Interviewer: The target is a YdaS family helix-turn-helix protein: MNLLEFIKPLDKNALQALATRCDTTPGQLKQVAYGNRRANAALAIALDRETSGVVTCEETRPDIDWAYLRNSPASGETPDASRRPLRRRGERRGEDRRQSERRSGDRRA

The starting nanobody, numbered sequentially along its chain, is: EVQLVESGGGLVQPGGSLRLSCTTSTSGSSIVFEGWYRQAPGKQRELVASIFASGSTYYADSMKGRFTISRDNARNTVFLEMNNLTTEDTAVYYCNAILLSRRYELSSYWGQGTQVTVSS

Here is the predicted structure of the unmutated complex.
């Protein structure tokens, strides 16, 4: 699904909430959706995350080599072909700055 | 506290049909979007069908004409009717809901998944 297809059915409050989650505005989302503006990579990633993968970063920015990025190591690390984000959605709160917040969910199943 | 509960998966022969259900407890939040996703072994999770609070629906191209999404708003239950199933449809099926809280905060929730197996 592209961004226009996703936001067109949304009411005003849902669109504002999506924009807030993506650190942008409803106006910016509309400009990107109608093709008047290109999303930067950060917005493309946020849309992928916040729409549950419905509006993929590949759909929003097909010019970016996402496959390369997904397989590249963090600075100084060997590529991990099995790499998957380990972040747990329920753990993300602004005050949640525990010592190991990046990996705090691994103890659970 | 939001829970999504899937049901209706199982074993079916090729050409058969299944109906999946997902019931969402909202705890005062409103449903904005619901989607059915599937993940076959060794593949990425993919969108199958979705429905918005408005009633607008979307289907992935490969599912068109075989799958139907619908909602019972009184029970906060979304359905996926799957017809003419093939072995290619074998996967774990997940429901997803995007909710808007009374404070206008958007959050996404997933069910635990239900196995659909299409086998002769």
């Amino acid at each position: 699904m592209n961004l226009l297809e996703f936001i067109k059915p949304l009411d005003k409050n849902a669109l504002q909430a999506l924009a807030t989650r993506c650190d942008t505005t409803p106006g910016q989302l509309k400009q990107v959706a109608y093709g008047n503006r290109r999303a930067n990579a950060a917005l493309a990633i946020a849309l992928d995350r916040e729409t549950s993968g419905v509006v993929t970063c590949e759909e929003t920015r097909p010019d970016i080599d996402w496959a390369y990025l997904r397989n590249s190591p963090a600075s100084g690390e060997t590529p991990d072909a099995s790499r998957r984000p380990l972040r747990r959605r329920g753990e993300r709160r602004g005050e949640d700055r525990r010592q190991s917040e990046r990996r705090s969910g691994d103890r659970r199943a | 506290e939001v829970q999504l509960v899937e049901s209706g998966g199982g074993l079916v022969q090729p050409g058969g049909s299944l109906r999946l259900s997902c019931t969402t407890s909202t705890s005062g939040s409103s449903i904005v979007f619901e989607g059915w996703y599937r993940q076959a072994p060794g593949k990425q999770r993919e969108l199958v069908a979705s429905i918005f609070a408005s009633g607008s629906t979307y289907y992935a191209d490969s599912m068109k004409g075989r799958f139907t999404i619908s909602r019972d708003n009184a029970r906060n239950t979304v359905f996926l009717e799957m017809n003419n199933l093939t072995t290619e449809d074998t996967a774990v099926y997940y429901c997803n809901a995007i909710l808007l809280s009374r404070r206008y905060e958007l959050s996404s929730y997933w069910g635990q998944g239900t196995q659909v197996t299409v086998s002769s």

Designer: Every structure and outcome here comes from a computer prediction, not a measurement.

Interviewer: The first variant makes the binder edits Phe33Ile and Leu106Asp. Phe33 in CDR1 lies against target Phe6 and Val54, and Leu106 in CDR3 against target Ala17 and Leu18. What happens?

Designer: Predicted affinity holds steady, and the starting sequence remains the working design. In a shifted pose, Ile33 keeps only Phe6, and Asp106 grazes target Arg21. Binder Leu100 and Tyr104 leave target Asn13, but Leu100 finds Leu18 and binder Arg102 makes a backbone hydrogen bond to Arg21, which may offset the losses.

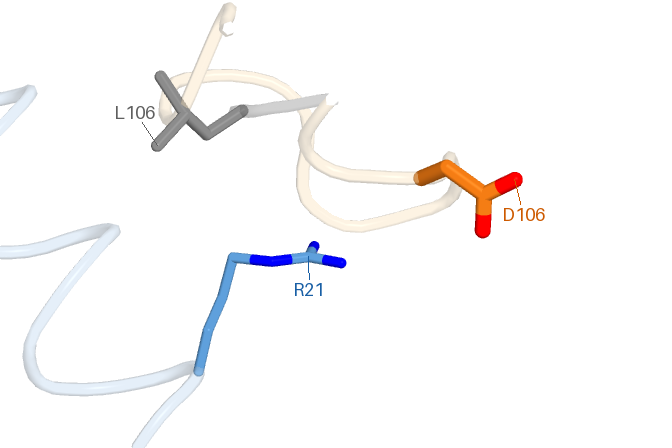
Leu106Asp beside target Arg21, with the old binder laid onto the new pose, the old side chain gray, the new one orange and the target blue. Here and below, any dashes link polar atoms that lie close in one sampled model; a bond that most other predictions lack is treated as absent in the text.

Interviewer: What about Ser50Asp with Leu106His? Ser50 in CDR2 just brushes target Met1, while Leu106 covers target Ala17 and Leu18.

Designer: Predicted affinity falls sharply. No reliable pose emerges, so the new contacts are unknown. Both edits put more polar groups near nonpolar side chains, and either could be responsible.

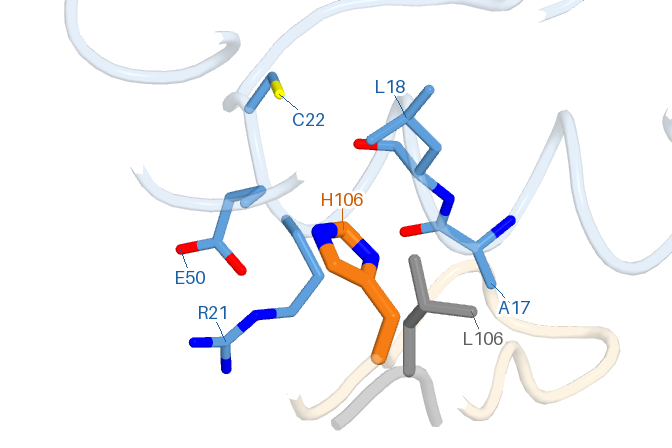
Leu106His laid onto the earlier pose, near target Ala17, Leu18, Arg21, Cys22 and Glu50.

Interviewer: Next are Ile98Gly and Ser108Tyr in CDR3. Ile98 rests on target Thr51, and Ser108 hydrogen-bonds to target Ser52.

Designer: Together they are predicted to be harmless, but bring no gain and are not kept. The pose shifts, Gly98 has no stable contact, and Tyr108 meets target Phe6, Thr51 and Ser52. Binder Tyr37 and Asn96 lose their hydrogen bonds to Ser52, though Tyr37 gains target Val54. The added ring plausibly compensates for what is lost.

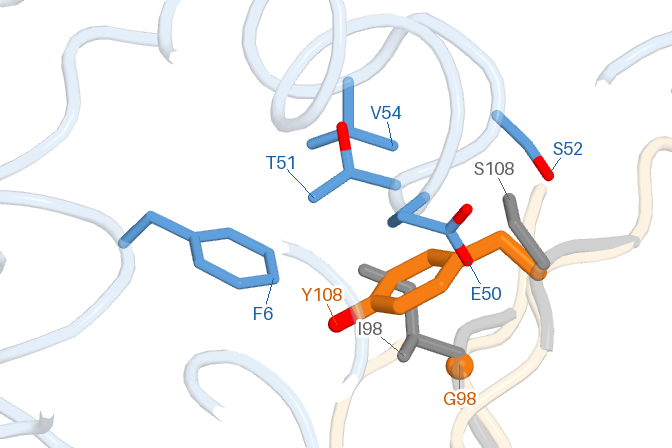
Ser108Tyr and Ile98Gly with target Phe6, Glu50, Thr51, Ser52 and Val54, in the new pose.

Interviewer: And Tyr58Leu with Leu106Val? Tyr58 in CDR2 lies against target Met1 and hydrogen-bonds to its backbone. Leu106 sits on the target helix at Ala17 and Leu18.

Designer: This variant is far inferior by the score, and cannot be placed with confidence. Leucine lacks tyrosine's ring and hydroxyl, and valine has less reach than leucine, so both sites may suffer.

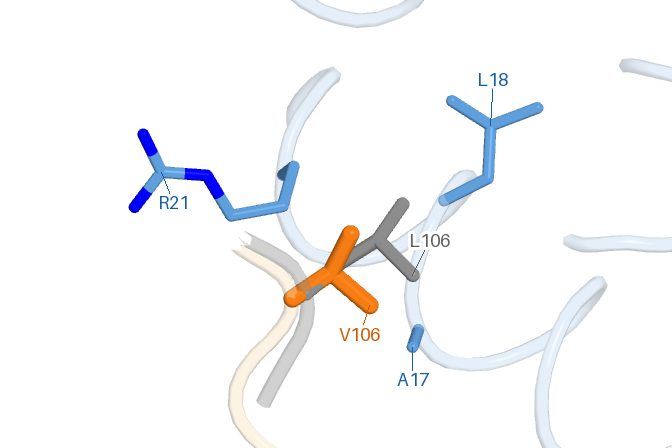
Leu106Val laid onto the earlier pose, near target Ala17, Leu18 and Arg21.

Interviewer: What does Tyr58Val do alone, at that same contact with target Met1?

Designer: It is predicted to be harmful. Again there is no dependable pose, but this time a single edit is responsible. A short, branched side chain probably cannot cover the methionine as the ring does.

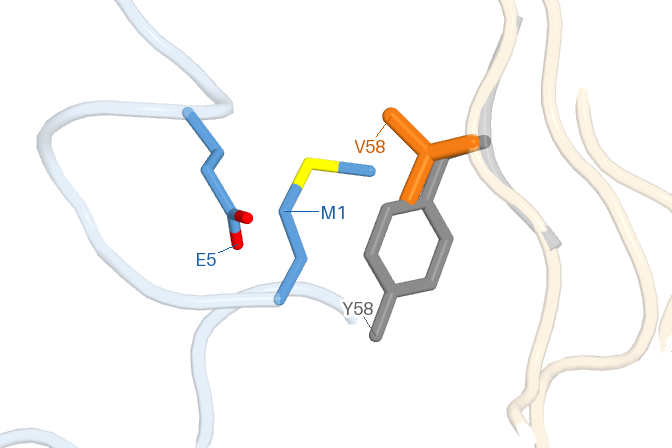
Tyr58Val laid onto the earlier pose, near target Met1 and Glu5.

Interviewer: Take Val32Trp with Ser56Met. Val32 in CDR1 touches target Ala14, and Ser56 in CDR2 touches target Pro9.

Designer: Predicted affinity falls, and the binder's placement becomes uncertain. Both edits add bulk where a small residue already reaches the target, so crowding at either site is a reasonable guess.

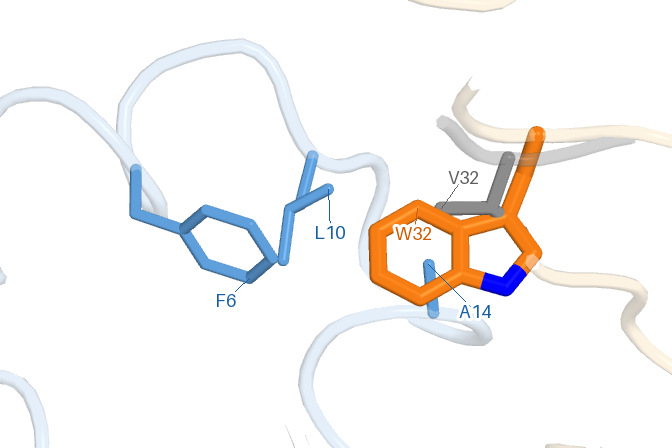
Val32Trp with target Phe6, Leu10 and Ala14.

Interviewer: Tyr104 in CDR3 leans on target Asn13. How does Tyr104Val fare?

Designer: By the score it is inferior. The pose shifts, and valine only skims target Asn13 and Ala17. It may give up the ring's contact without offering anything in return, or its branching may suit the loop poorly.

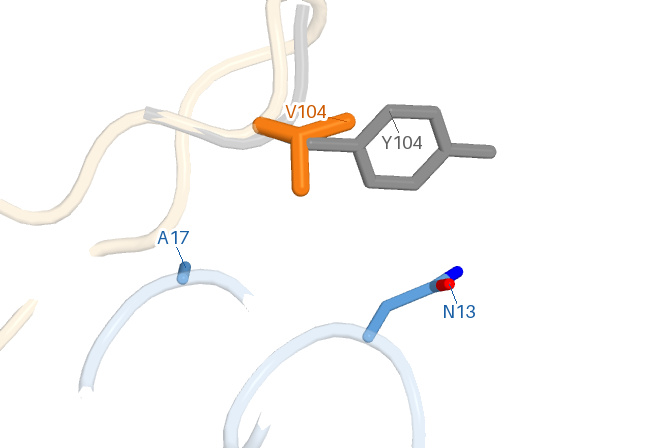
Tyr104Val with target Asn13 and Ala17.

Interviewer: What of Val32Ile and Leu100Ile? Val32 meets target Ala14, and Leu100 in CDR3 meets neighboring Asn13 on the same helix.

Designer: Predicted affinity is about unchanged, so the working design stays. With a shift in pose, Ile32 keeps Ala14, while Ile100 touches Asn13 and adds target Ala17. These conservative swaps seem to preserve the nonpolar fit.

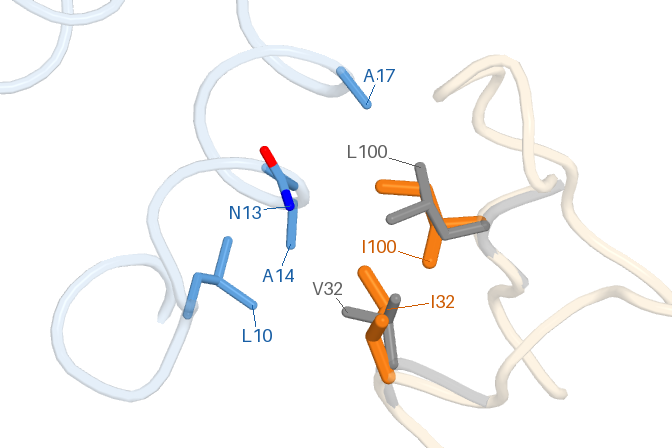
Leu100Ile and Val32Ile with target Leu10, Asn13, Ala14 and Ala17.

Interviewer: Tyr104Glu puts an acid in place of the ring against target Asn13. What follows?

Designer: The edit is predicted to be harmful. Glu104 hardly reaches target Asn13 and Ala17. As the pose shifts, binder Leu47 loses target Val54 and binder Ser56 loses target Pro9, so part of the cost may arise far from the edit.

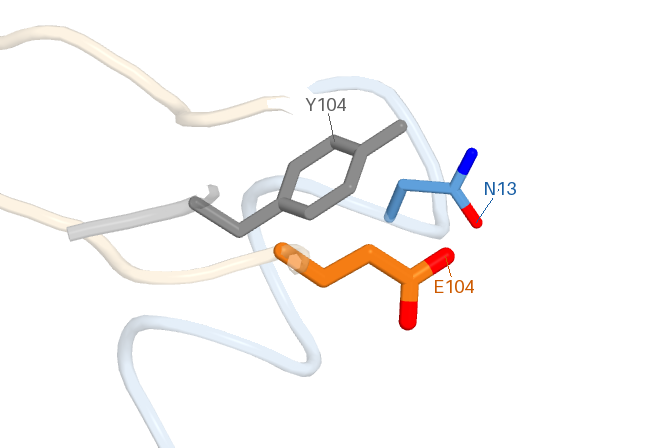
Tyr104Glu with target Asn13.

Interviewer: Binder Ser54 in CDR2 makes only glancing contact with target Pro9. What about Ser54Asn?

Designer: Predicted affinity rises, and this becomes the working design. Asn54 settles against Pro9. Its modest extra length probably closes a gap to the proline ring while keeping the position polar.

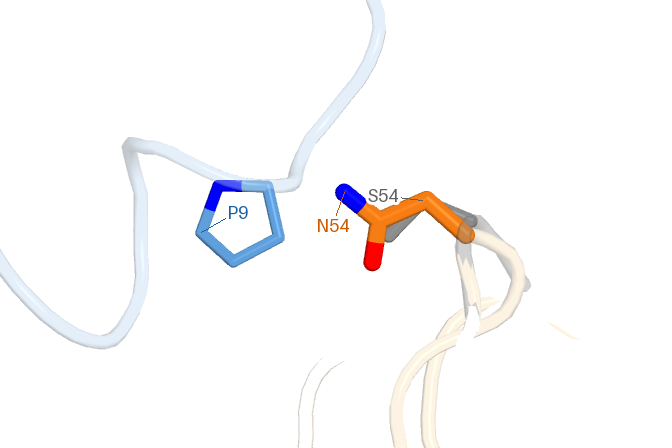
Ser54Asn with target Pro9.

Interviewer: On that background come Phe33Ile and Ser108Asn. Phe33 contacts target Phe6 and Val54, and Ser108 hydrogen-bonds to target Ser52.

Designer: The pair is inferior by the score. The binder adopts a different pose, with Ile33 just brushing target Phe6 and Leu10, and Asn108 hydrogen-bonding to the backbone of target Pro9. That bond apparently does not repay the lost contacts, though the edits' effects cannot be separated here.

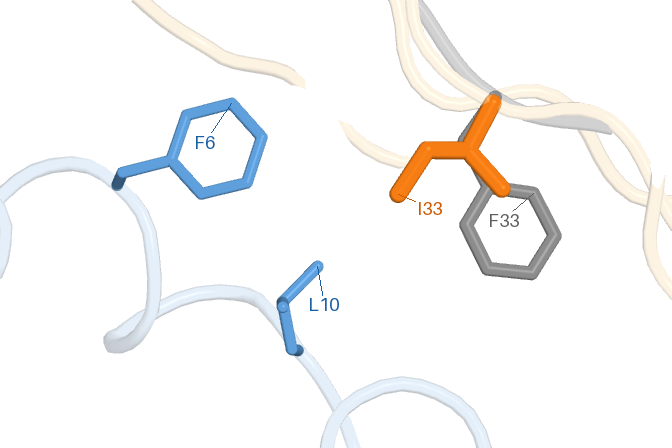
Phe33Ile with target Phe6 and Leu10, the old binder laid onto the new pose.

Interviewer: And Tyr104Arg, which brings a positive charge to the position touching target Asn13?

Designer: Predicted affinity falls steeply. The binder sits differently, with Arg104 in faint contact with target Met1 and Val54. A long, charged side chain may be hard to accommodate in the earlier arrangement, but the contacts do not show why.

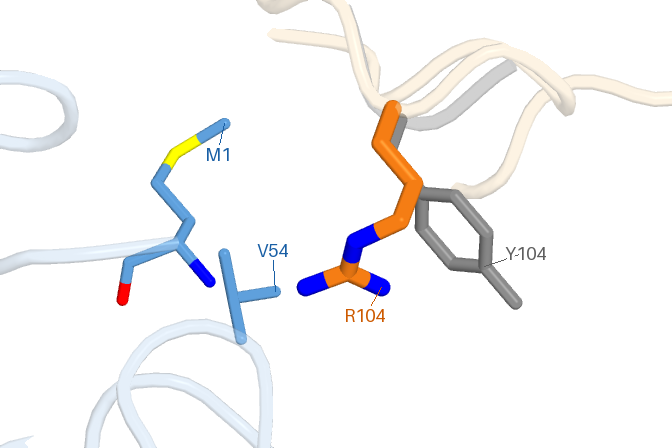
Tyr104Arg with target Met1 and Val54, the old binder laid onto the new pose.

Interviewer: What does Phe33Ile do by itself, replacing the ring against target Phe6 and Val54?

Designer: It is level by the score and is not carried forward. In a different pose, Ile33 retains Phe6 but not Val54, so a smaller hydrophobic residue appears adequate. This suggests that the loss with Phe33Ile and Ser108Asn comes from the asparagine or from the combination.

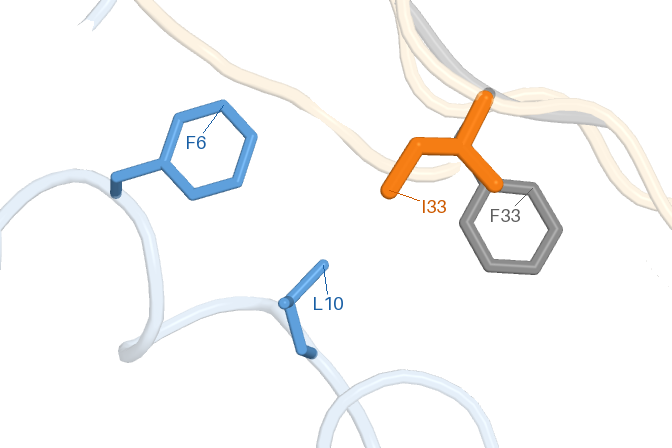
Phe33Ile near target Phe6 and Leu10, the old binder laid onto the new pose.

Interviewer: Next is Asn54Pro with Tyr104Arg. Binder Asn54 rests on target Pro9, and Tyr104 on target Asn13.

Designer: This is predicted to be very harmful. The pose changes, bringing Pro54 against target Glu50 and leaving Arg104 barely in reach of target Met1 and Val54. Tyr104Arg alone already causes a large drop, so we learn little about the proline.

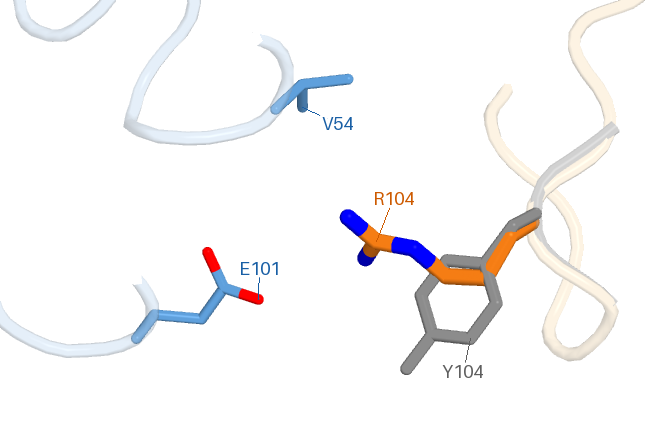
Tyr104Arg with target Val54 and Glu101, the old binder laid onto the new pose.

Interviewer: How about Asn54Met, at the same contact with target Pro9?

Designer: Predicted affinity falls, so asparagine stays. Met54 only grazes the proline despite being longer and more hydrophobic. With serine also making little contact, the site seems to favor an intermediate size.

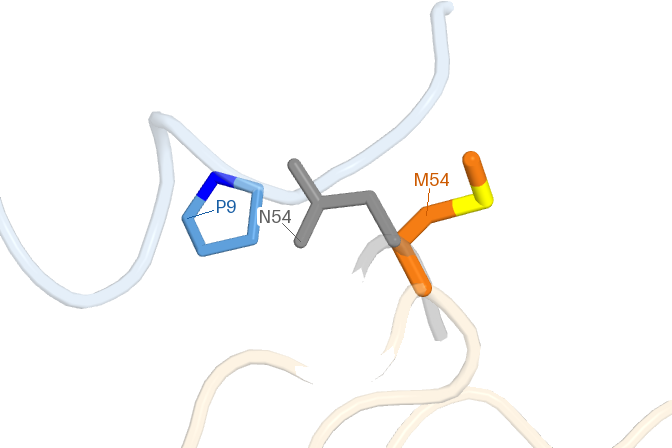
Asn54Met with target Pro9.

Interviewer: Consider Phe33Lys with Phe52Trp. Phe33 touches target Phe6 and Val54, and binder Phe52 in CDR2 sits among target Met1, Phe6, Pro9 and Leu10.

Designer: By the score the variant is far inferior, and it has no trustworthy pose. Lysine may bury a charge in this nonpolar patch, and tryptophan may overfill it. Neither can be blamed individually.

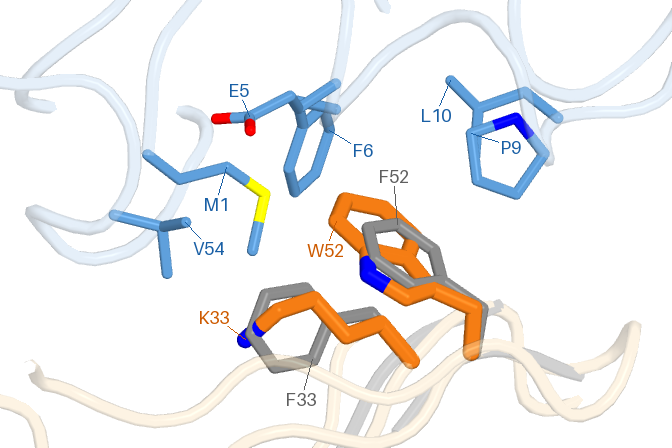
Phe52Trp and Phe33Lys laid onto the earlier pose, near target Met1, Glu5, Phe6, Pro9, Leu10 and Val54.

Interviewer: Binder Leu100 and Tyr104 both lie against target Asn13. What happens with Leu100Ile and Tyr104Gly?

Designer: The pair is predicted to be helpful, and both edits join the working design. The pose shifts, Ile100 contacts target Asn13 and Ala17, and Gly104 just skims Ala17. Glycine's flexibility may let CDR3 settle in a way that valine, glutamate and arginine do not. Still, neither edit appears alone, so the credit belongs to the pair.

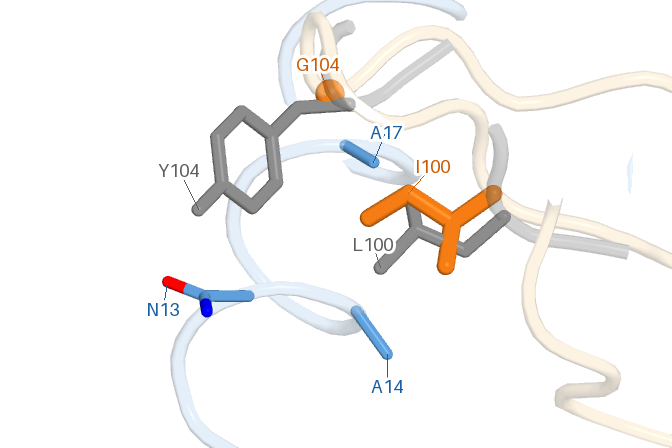
Leu100Ile and Tyr104Gly with target Asn13, Ala14 and Ala17.

Interviewer: Binder Leu106 now touches target Ala17, Leu18 and Arg21. What does Leu106Trp do?

Designer: Predicted affinity rises, and the edit is kept. Trp106 holds those contacts, adds target Phe6, Leu10 and Ala14, and hydrogen-bonds to the backbone of target Glu50. The pose shifts, moving binder Ile100 from target Asn13 to Ala14. The broad indole ring probably fills a nonpolar hollow that leucine only partly covers, with its NH available to bond to a backbone carbonyl.

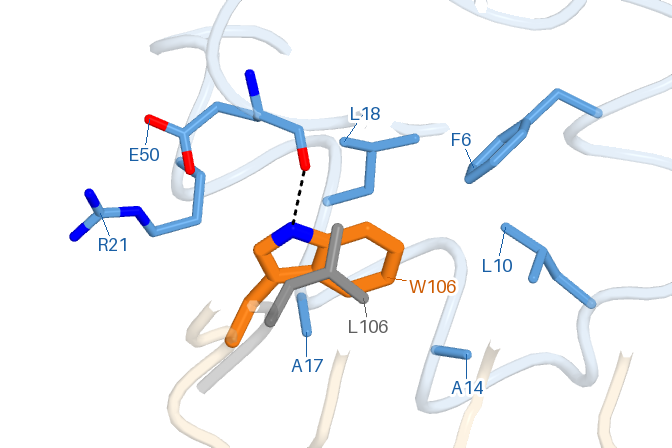
Leu106Trp with target Phe6, Leu10, Ala14, Ala17, Leu18, Arg21 and Glu50.

Interviewer: Which design is best overall?

Designer: The one carrying Ser54Asn, Leu100Ile, Tyr104Gly and Leu106Trp. It is far superior to the start by the score, and its interface is predicted with confidence. Its sequence is: EVQLVESGGGLVQPGGSLRLSCTTSTSGSSIVFEGWYRQAPGKQRELVASIFANGSTYYADSMKGRFTISRDNARNTVFLEMNNLTTEDTAVYYCNAILISRRGEWSSYWGQGTQVTVSS

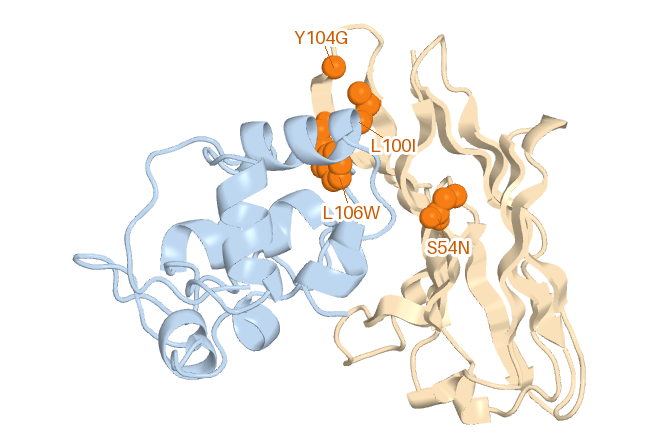
The final complex, with the target pale blue, the binder pale orange and the side chains that differ from the start as orange spheres.

Interviewer: So what does this target want from a binder?

Designer: The predictions favor aromatic cover for the nonpolar surface around target Phe6 and Leu10. Binder Trp106 extends that cover toward target Leu18, binder Phe52 toward target Pro9, and binder Tyr58 over target Met1. Binder position 33 accepts phenylalanine or isoleucine. Around this core, binder Val32 and Ile100 supply compact hydrophobic contacts with the target helix, the isoleucine being favored together with glycine at 104. At binder position 54, a medium-sized asparagine suits target Pro9.

The best design also keeps hydrogen bonds from binder Tyr37, Asn96 and Ser108 to target Ser52, with binder Leu47, Ile98 and Trp110 packed nearby, although one variant trades those bonds for packing at no predicted cost.

The predictions argue against valine at binder position 58, methionine at 54, and valine or either tested charge at 104. More tentatively, since the evidence comes from paired edits, they disfavor a charge at 33 or 50, much more bulk at 32, 52 or 56, histidine or valine at 106, and asparagine at 108.